Designing a minibinder against an Omphalotaceae DRBM domain-containing protein

The target was a DRBM domain-containing protein from Omphalotaceae.

Target sequence, possibly a single domain of the protein: MNEDYQESGRQSSVLSFEESCTGRSDQAVWTVVCKVDGEIKGTGTATTKAEAKNLASKQALEALGESTA

Starting binder sequence: QEKLRMIFRNGGNEFMFSEDEIEEFAQRAVQMPDPDRFTLDAYDENGNLVERVRVDMGVDPDESEEDLITTLILIARIVLALARRALAAAAQ

Predicted complex (target, then binder):
Amino acid sequence: MNEDYQESGRQSSVLSFEESCTGRSDQAVWTVVCKVDGEIKGTGTATTKAEAKNLASKQALEALGESTA
Amino acid sequence: QEKLRMIFRNGGNEFMFSEDEIEEFAQRAVQMPDPDRFTLDAYDENGNLVERVRVDMGVDPDESEEDLITTLILIARIVLALARRALAAAAQ
Repeated sequence: MNEDYQESGRQSSVLSFEESCTGRSDQAVWTVVCKVDGEIKGTGTATTKAEAKNLASKQALEALGESTA
Repeated sequence: QEKLRMIFRNGGNEFMFSEDEIEEFAQRAVQMPDPDRFTLDAYDENGNLVERVRVDMGVDPDESEEDLITTLILIARIVLALARRALAAAAQ
């Protein structure tokens, strides 16, 4: 019987975002990768970090079988 | 379909919300002192923990409050999706 829910990871996941930016300051392109337990679930590319993060999150939702409408 | 409840925890701050209150969650969470690292624990209708998700999203001080709220809404939806998949797997 497991009494420590953290050690096995049965009901645990880690959701993380990795952000990178390329290009000149006036043409910056952001790429954000949404990961669950290190596995890529979505990627977004946009001219703002916020939009790239939103796109990555929406793609992750779609990968998990959810509607993003 | 089972309605889930979640508990937000960030350091010493915590509060509960249902899946129908995601926007309220986001508006409240954005006001926390350290909103880039937190946990969302999802519970079924019987109070059993279904899924714990540790979130590490990184907050840029230049991001607007509206952008952060939008991201938090999407994160809560991702956590719900993960919880529902865990429920489905446990039912096999």

All structures and binding effects described here were predicted by computer, and none was measured.

The first candidate combined Leu49Lys and Ile75Met, and predicted binding was about the same. In a binder loop, Leu49 had made a backbone hydrogen bond to target Gln11, whereas lysine found no steady partner. On the binder's second helix, methionine rested against target Leu15 and Phe17 as isoleucine had, one hydrophobic side chain apparently standing in for another. The starting binder remained the reference, the best design so far and the basis for each new candidate.

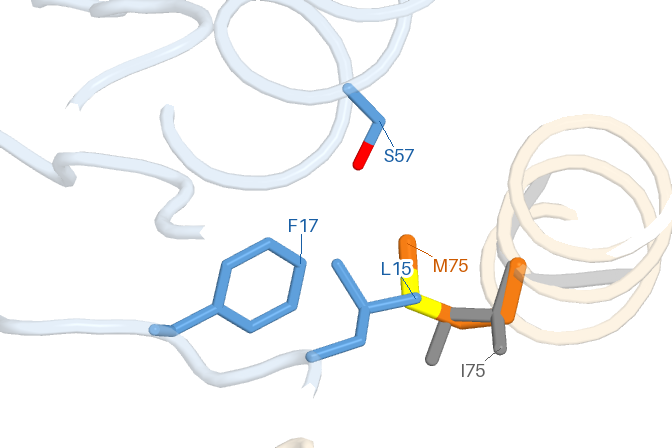
Binder Ile75Met beside target Leu15, Phe17 and Ser57, with the old side chain gray, the new one orange and target residues blue. Only one of the repeated predictions is pictured each time, with dashes for its possible hydrogen bonds; a bond that most other predictions lack is treated as absent in the text.

Glu63Arg with Ile78Ser made predicted binding far weaker. The binder's loop residue Glu63 had formed a salt bridge with target Lys53, and Ile78, on the second helix, had nestled against target Leu15, Ser57 and Leu61. This candidate could not be placed reliably on the target, so its contacts were unknown. Reversing a charge beside lysine and putting a small polar group among leucines could both have hurt.

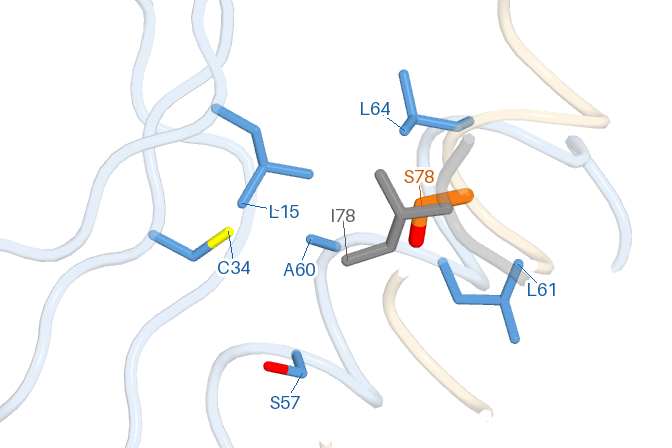
Binder Ile78Ser among target Leu15, Ser57, Leu61 and Leu64.

With Phe25Tyr and Glu63Asp, predicted binding hardly moved. Position 25, on the binder's first helix, had no lasting contact with the target in either form. The shorter aspartate at 63 lost the salt bridge to target Lys53, while binder Met57 traded contact with target Phe17 for a backbone hydrogen bond to that lysine. The salt bridge seemed dispensable.

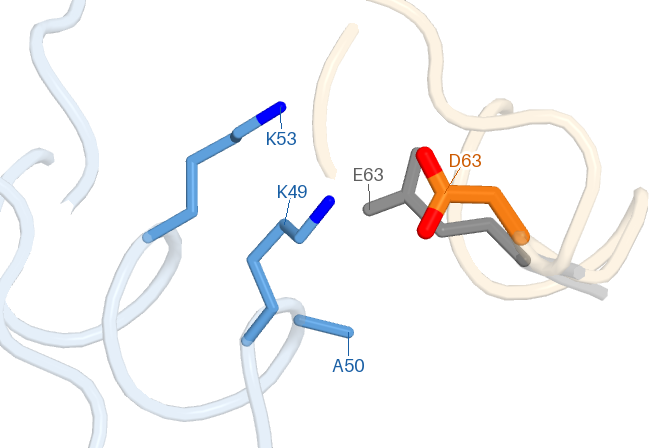
Binder Glu63Asp near target Lys49, Ala50 and Lys53.

Leu49Met alone left predicted binding essentially unchanged. Like lysine before it, methionine in this binder loop gave up the backbone hydrogen bond to target Gln11 and gained nothing steady in return, suggesting that the bond contributed little.

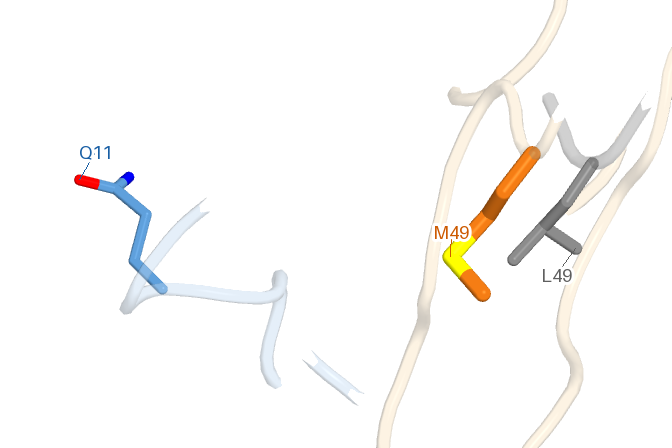
Binder Leu49Met next to target Gln11.

The next substitution, Asp60Ala, made no appreciable difference to predicted binding. The binder's loop aspartate had leaned on target Lys49 and formed a salt bridge with it, and alanine did neither. Charge pairs on a protein surface often bring little net benefit because water solvates the separated partners well, which may have been the case here.

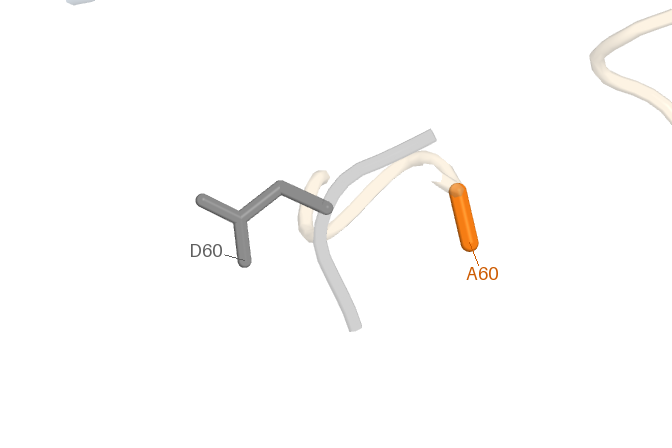
Binder Asp60Ala, with the old binder overlaid on the new pose and no target residue near enough to draw.

Pairing Ile78Leu with Ala81Trp, both on the binder's second helix, gave weaker predicted binding. Leucine kept isoleucine's partners and added target Ala60. Ala81 had touched target Leu64 and Glu66, while tryptophan kept only Leu64 and hydrogen-bonded to its backbone. Binder Leu82 and Arg85 both came away from that leucine. The bulky ring may have crowded its neighbors, although the two substitutions were not tested separately.

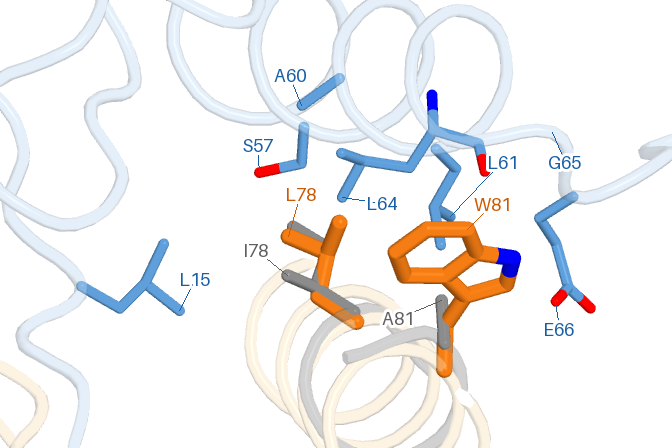
Binder Ile78Leu and Ala81Trp facing target Leu15, Ala60, Leu61, Leu64 and Glu66.

For Ile75Arg, predicted binding was on a par with the reference. Arginine still lay against target Leu15 and Phe17, probably using the hydrocarbon part of its long side chain. Its positive charge sat near target Lys53, and binder Asp56 and Met57 lost their contacts with target Phe17. The contacts did not explain why these drawbacks cost so little.

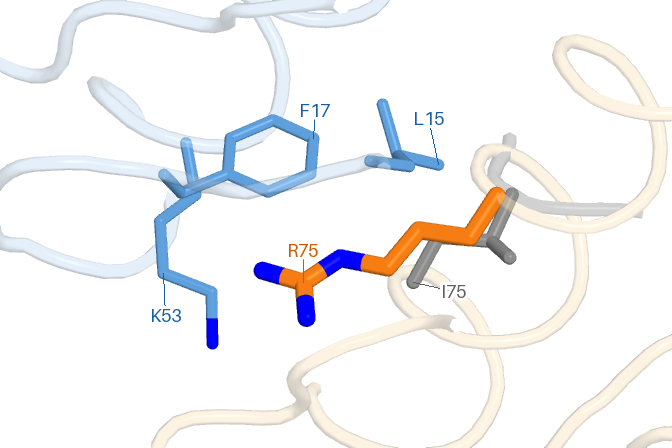
Binder Ile75Arg alongside target Leu15, Phe17 and Lys53.

Ile78Ala on its own weakened predicted binding. Where isoleucine had fitted against target Leu15, Ser57 and Leu61, alanine only grazed target Leu15, Leu61 and Leu64. Binder Ile75 also slipped off target Leu15. As a single substitution, this was good evidence that position 78 needed enough hydrophobic bulk to fill the space between the target's strand and helix.

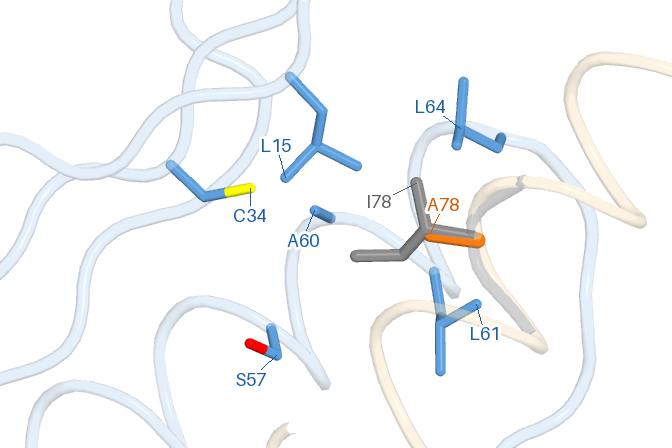
Binder Ile78Ala surrounded by target Leu15, Ser57, Leu61 and Leu64.

A candidate carrying Asp56Ser and Arg77His was predicted to bind about as strongly as the reference. Position 56, on the binder's fourth strand, paired with target Leu15 and Phe17 through backbone hydrogen bonds, which serine could make too. On the second helix, histidine kept arginine's contact with target Leu61 but not its hydrogen bond to the backbone of target Ser67. Neither original side chain appeared essential.

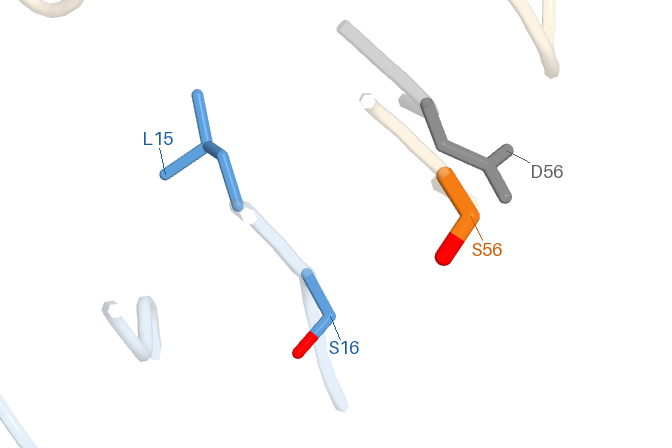
Binder Asp56Ser across from target Leu15 and Ser16.

Asp56Asn together with Leu74Phe left predicted binding much as it was. Asparagine preserved the strand pairing and also touched target Ser16. On the binder's second helix, phenylalanine covered target Asn54, Ser57 and Lys58 as leucine had, and extended to target Leu61. These gains may have been offset as binder Met57 left target Phe17 and binder Thr71 left target Lys53.

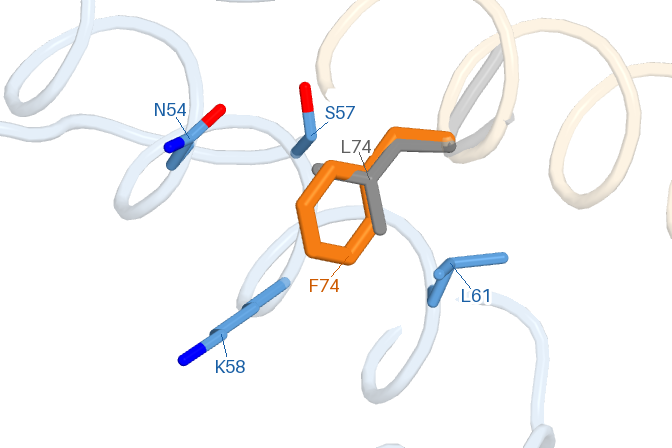
Binder Leu74Phe against target Asn54, Ser57, Lys58 and Leu61.

When Ala81Ser and Leu82Ala were introduced together, predicted binding was weaker. Serine kept alanine's contact with target Leu64 but lost target Glu66. Beside it on the binder helix, Leu82 had reached target Val36 and Leu64, and alanine held neither. Uncovering that hydrophobic patch was a plausible cause, though the more polar serine could have shared the blame.

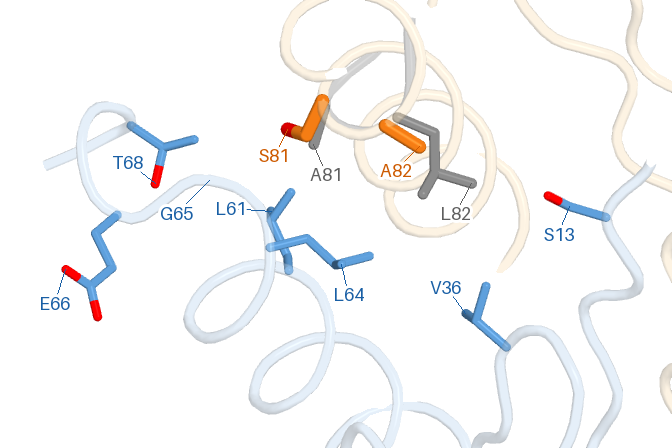
Binder Ala81Ser and Leu82Ala near target Val36, Leu64 and Glu66.

Leu49Ile produced no real shift in predicted binding. Even this close relative of leucine lost the binder loop's backbone hydrogen bond to target Gln11. With lysine, methionine and isoleucine all tolerated, position 49 looked peripheral. The reference was still the starting binder.

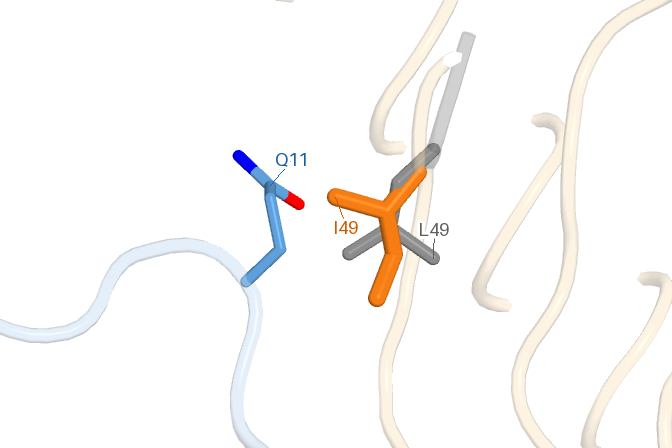
Binder Leu49Ile beside target Gln11.

Asp56Phe and Gly58Phe came next, and predicted binding was stronger. Binder Phe56 retained the backbone pairing with target Leu15 and Phe17 while adding contacts with target Val14 and Ser16. In the following loop, Gly58 had offered only a backbone hydrogen bond to target Lys53. Phenylalanine kept it and settled against target Phe17, Glu19 and Lys49. The rings probably helped by burying more surface, including the hydrocarbon stems of charged side chains. This candidate became the reference, and both substitutions were carried forward.

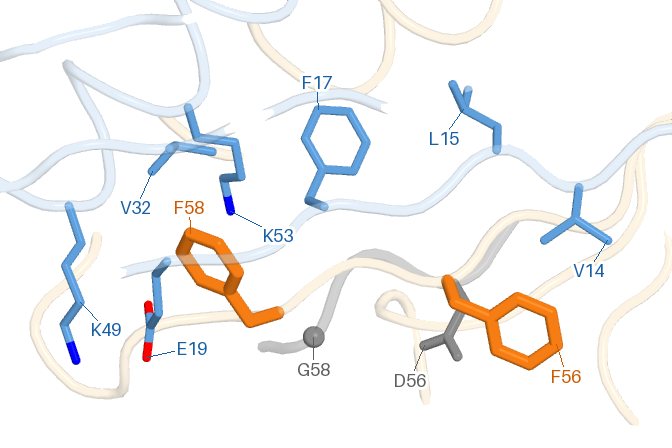
Binder Asp56Phe and Gly58Phe with target Val14, Leu15, Phe17, Glu19, Lys49 and Lys53.

On that new reference, Phe56His left predicted binding about level. Histidine maintained the strand pairing and the contact with target Ser16 but lost target Val14, so that contact seemed unnecessary. This hinted that binder Phe58 mattered more to the earlier gain, but histidine also has a ring, and Gly58Phe was never tested alone. Phe56 stayed in the reference.

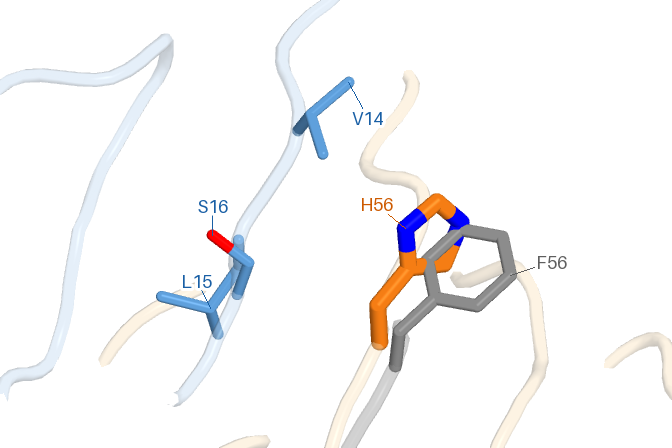
Binder Phe56His opposite target Val14, Leu15 and Ser16.

With Asp60Glu, predicted binding was again little changed. In the current reference, binder Asp60 touched target Lys49 without forming a salt bridge. The longer glutamate restored the bridge, while binder Asp67 lost contact with target Ala50. Since neither removing nor restoring this charge pair had mattered much, it was probably a minor part of the interface.

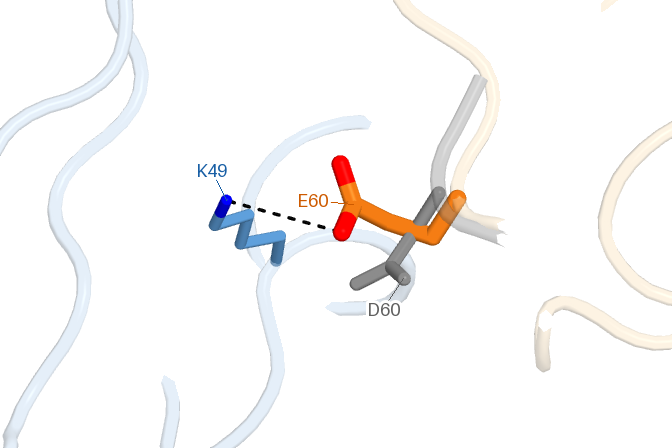
Binder Asp60Glu next to target Lys49.

The single substitution Glu51Leu strengthened predicted binding. On the binder's fourth strand, glutamate had touched target Gln11 and hydrogen-bonded to target Ser13. Leucine gave up that bond and lay against target Gln11 and Ser12, and binder Arg54 gained a hydrogen bond to target Ser12. The benefit may have come from that new bond, or from no longer having to strip water from a charged group. Leu51 joined the two phenylalanines in the reference.

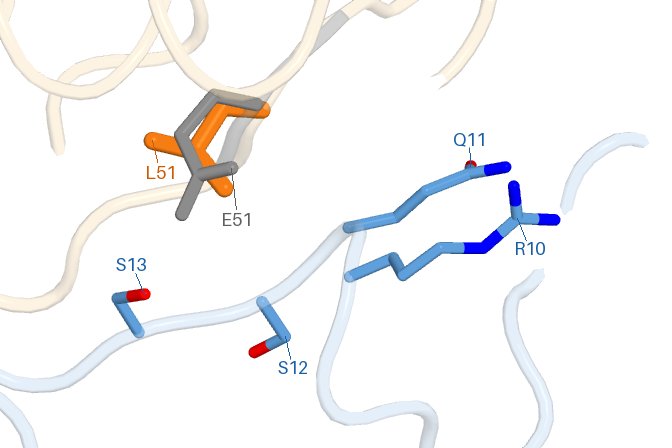
Binder Glu51Leu along target Arg10, Gln11, Ser12 and Ser13.

Combining Leu82Gly with Ala86Val led to weaker predicted binding. Glycine abandoned leucine's contacts with target Val36 and Leu64. A turn further along the binder helix, valine met target Gln11, where alanine had only brushed target Arg10. Binder Leu51 and Arg54 also lost their hold on target Ser12. As with Leu82Ala, the missing hydrophobic side chain was a likely factor, and glycine tends to destabilize helices, but valine's role could not be separated out.

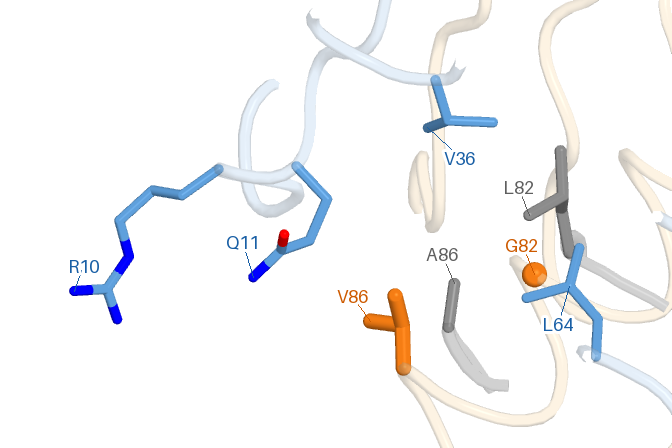
Binder Leu82Gly and Ala86Val near target Arg10, Gln11, Val36 and Leu64.

A candidate with Leu51Glu and Ile78Ala was predicted to bind more weakly than the reference. Glutamate recovered its hydrogen bond to target Ser13, but target Ser12 lost its contacts with binder positions 51 and 54. Alanine at 78 again only skimmed target Leu15, Leu61 and Leu64 in place of isoleucine's closer fit. Both substitutions ran against preferences seen earlier in isolation, so both probably contributed.

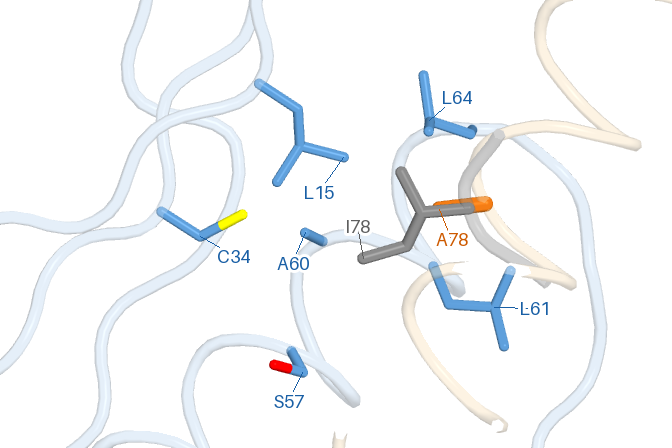
Binder Ile78Ala facing target Leu15, Ser57, Leu61 and Leu64.

With Arg54Gln and Thr71Lys, predicted binding was much weaker. On the binder strand, glutamine kept the backbone pairing with target Ser13 and Leu15 but lost arginine's hydrogen bond to target Ser12. On the second helix, Thr71 had rested against target Lys53, and lysine kept that contact while bringing two positive charges together. Binder Phe58 also lost touch with target Val32, as did binder Ile75 with target Leu15. Repulsion, the missing bond or both could have been responsible.

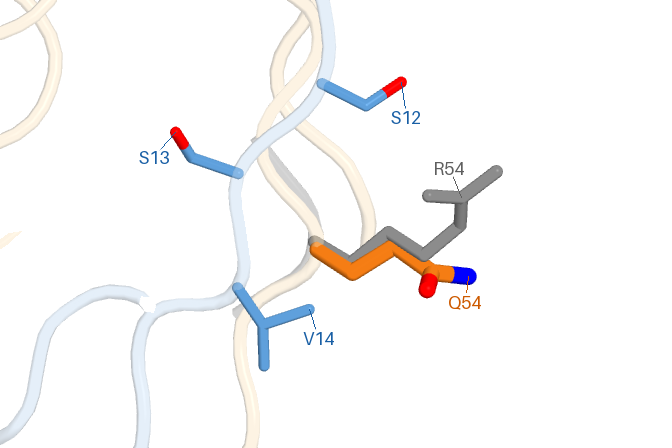
Binder Arg54Gln beside target Ser12, Ser13 and Val14.

The best design overall carried Glu51Leu, Asp56Phe and Gly58Phe. Its predicted binding was stronger than the starting binder's, and its interface was modelled with confidence.

Final binder sequence: QEKLRMIFRNGGNEFMFSEDEIEEFAQRAVQMPDPDRFTLDAYDENGNLVLRVRVFMFVDPDESEEDLITTLILIARIVLALARRALAAAAQ

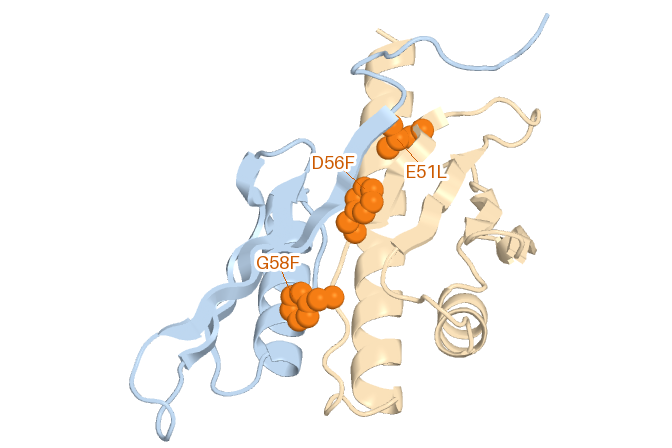
The whole final complex, with the target pale blue, the binder pale orange and the side chains changed by Glu51Leu, Asp56Phe and Gly58Phe as orange spheres.

Taken together, the predictions favored a binder that held this target with both a strand and a helix. Binder positions 52, 54 and 56 paired backbone to backbone with the target between Gln11 and Phe17, and the gains came from adding nonpolar surface around that pairing. Leucine was preferred to glutamate at 51, and rings at 56 and 58 were favored as a pair. Either phenylalanine or histidine served at 56, while binder Phe58 sat among target Phe17, Glu19, Val32, Lys49 and Lys53.

On the binder helix, the predictions favored substantial hydrophobic side chains, most clearly isoleucine at 78 against target Leu15 and Leu61, and probably leucine at 82 against target Val36 and Leu64. Shrinking position 78 was the clearest thing to avoid. Paired substitutions also argued, less directly, against shrinking 82, replacing the small alanine at 81, giving up Arg54, or placing positive charge at 63 or 71 near target Lys53. Arginine was tolerated at 75, however, as was methionine. Binder positions 49 and 60 were forgiving, and the loop salt bridges appeared to count for less than well-fitted hydrophobic contact.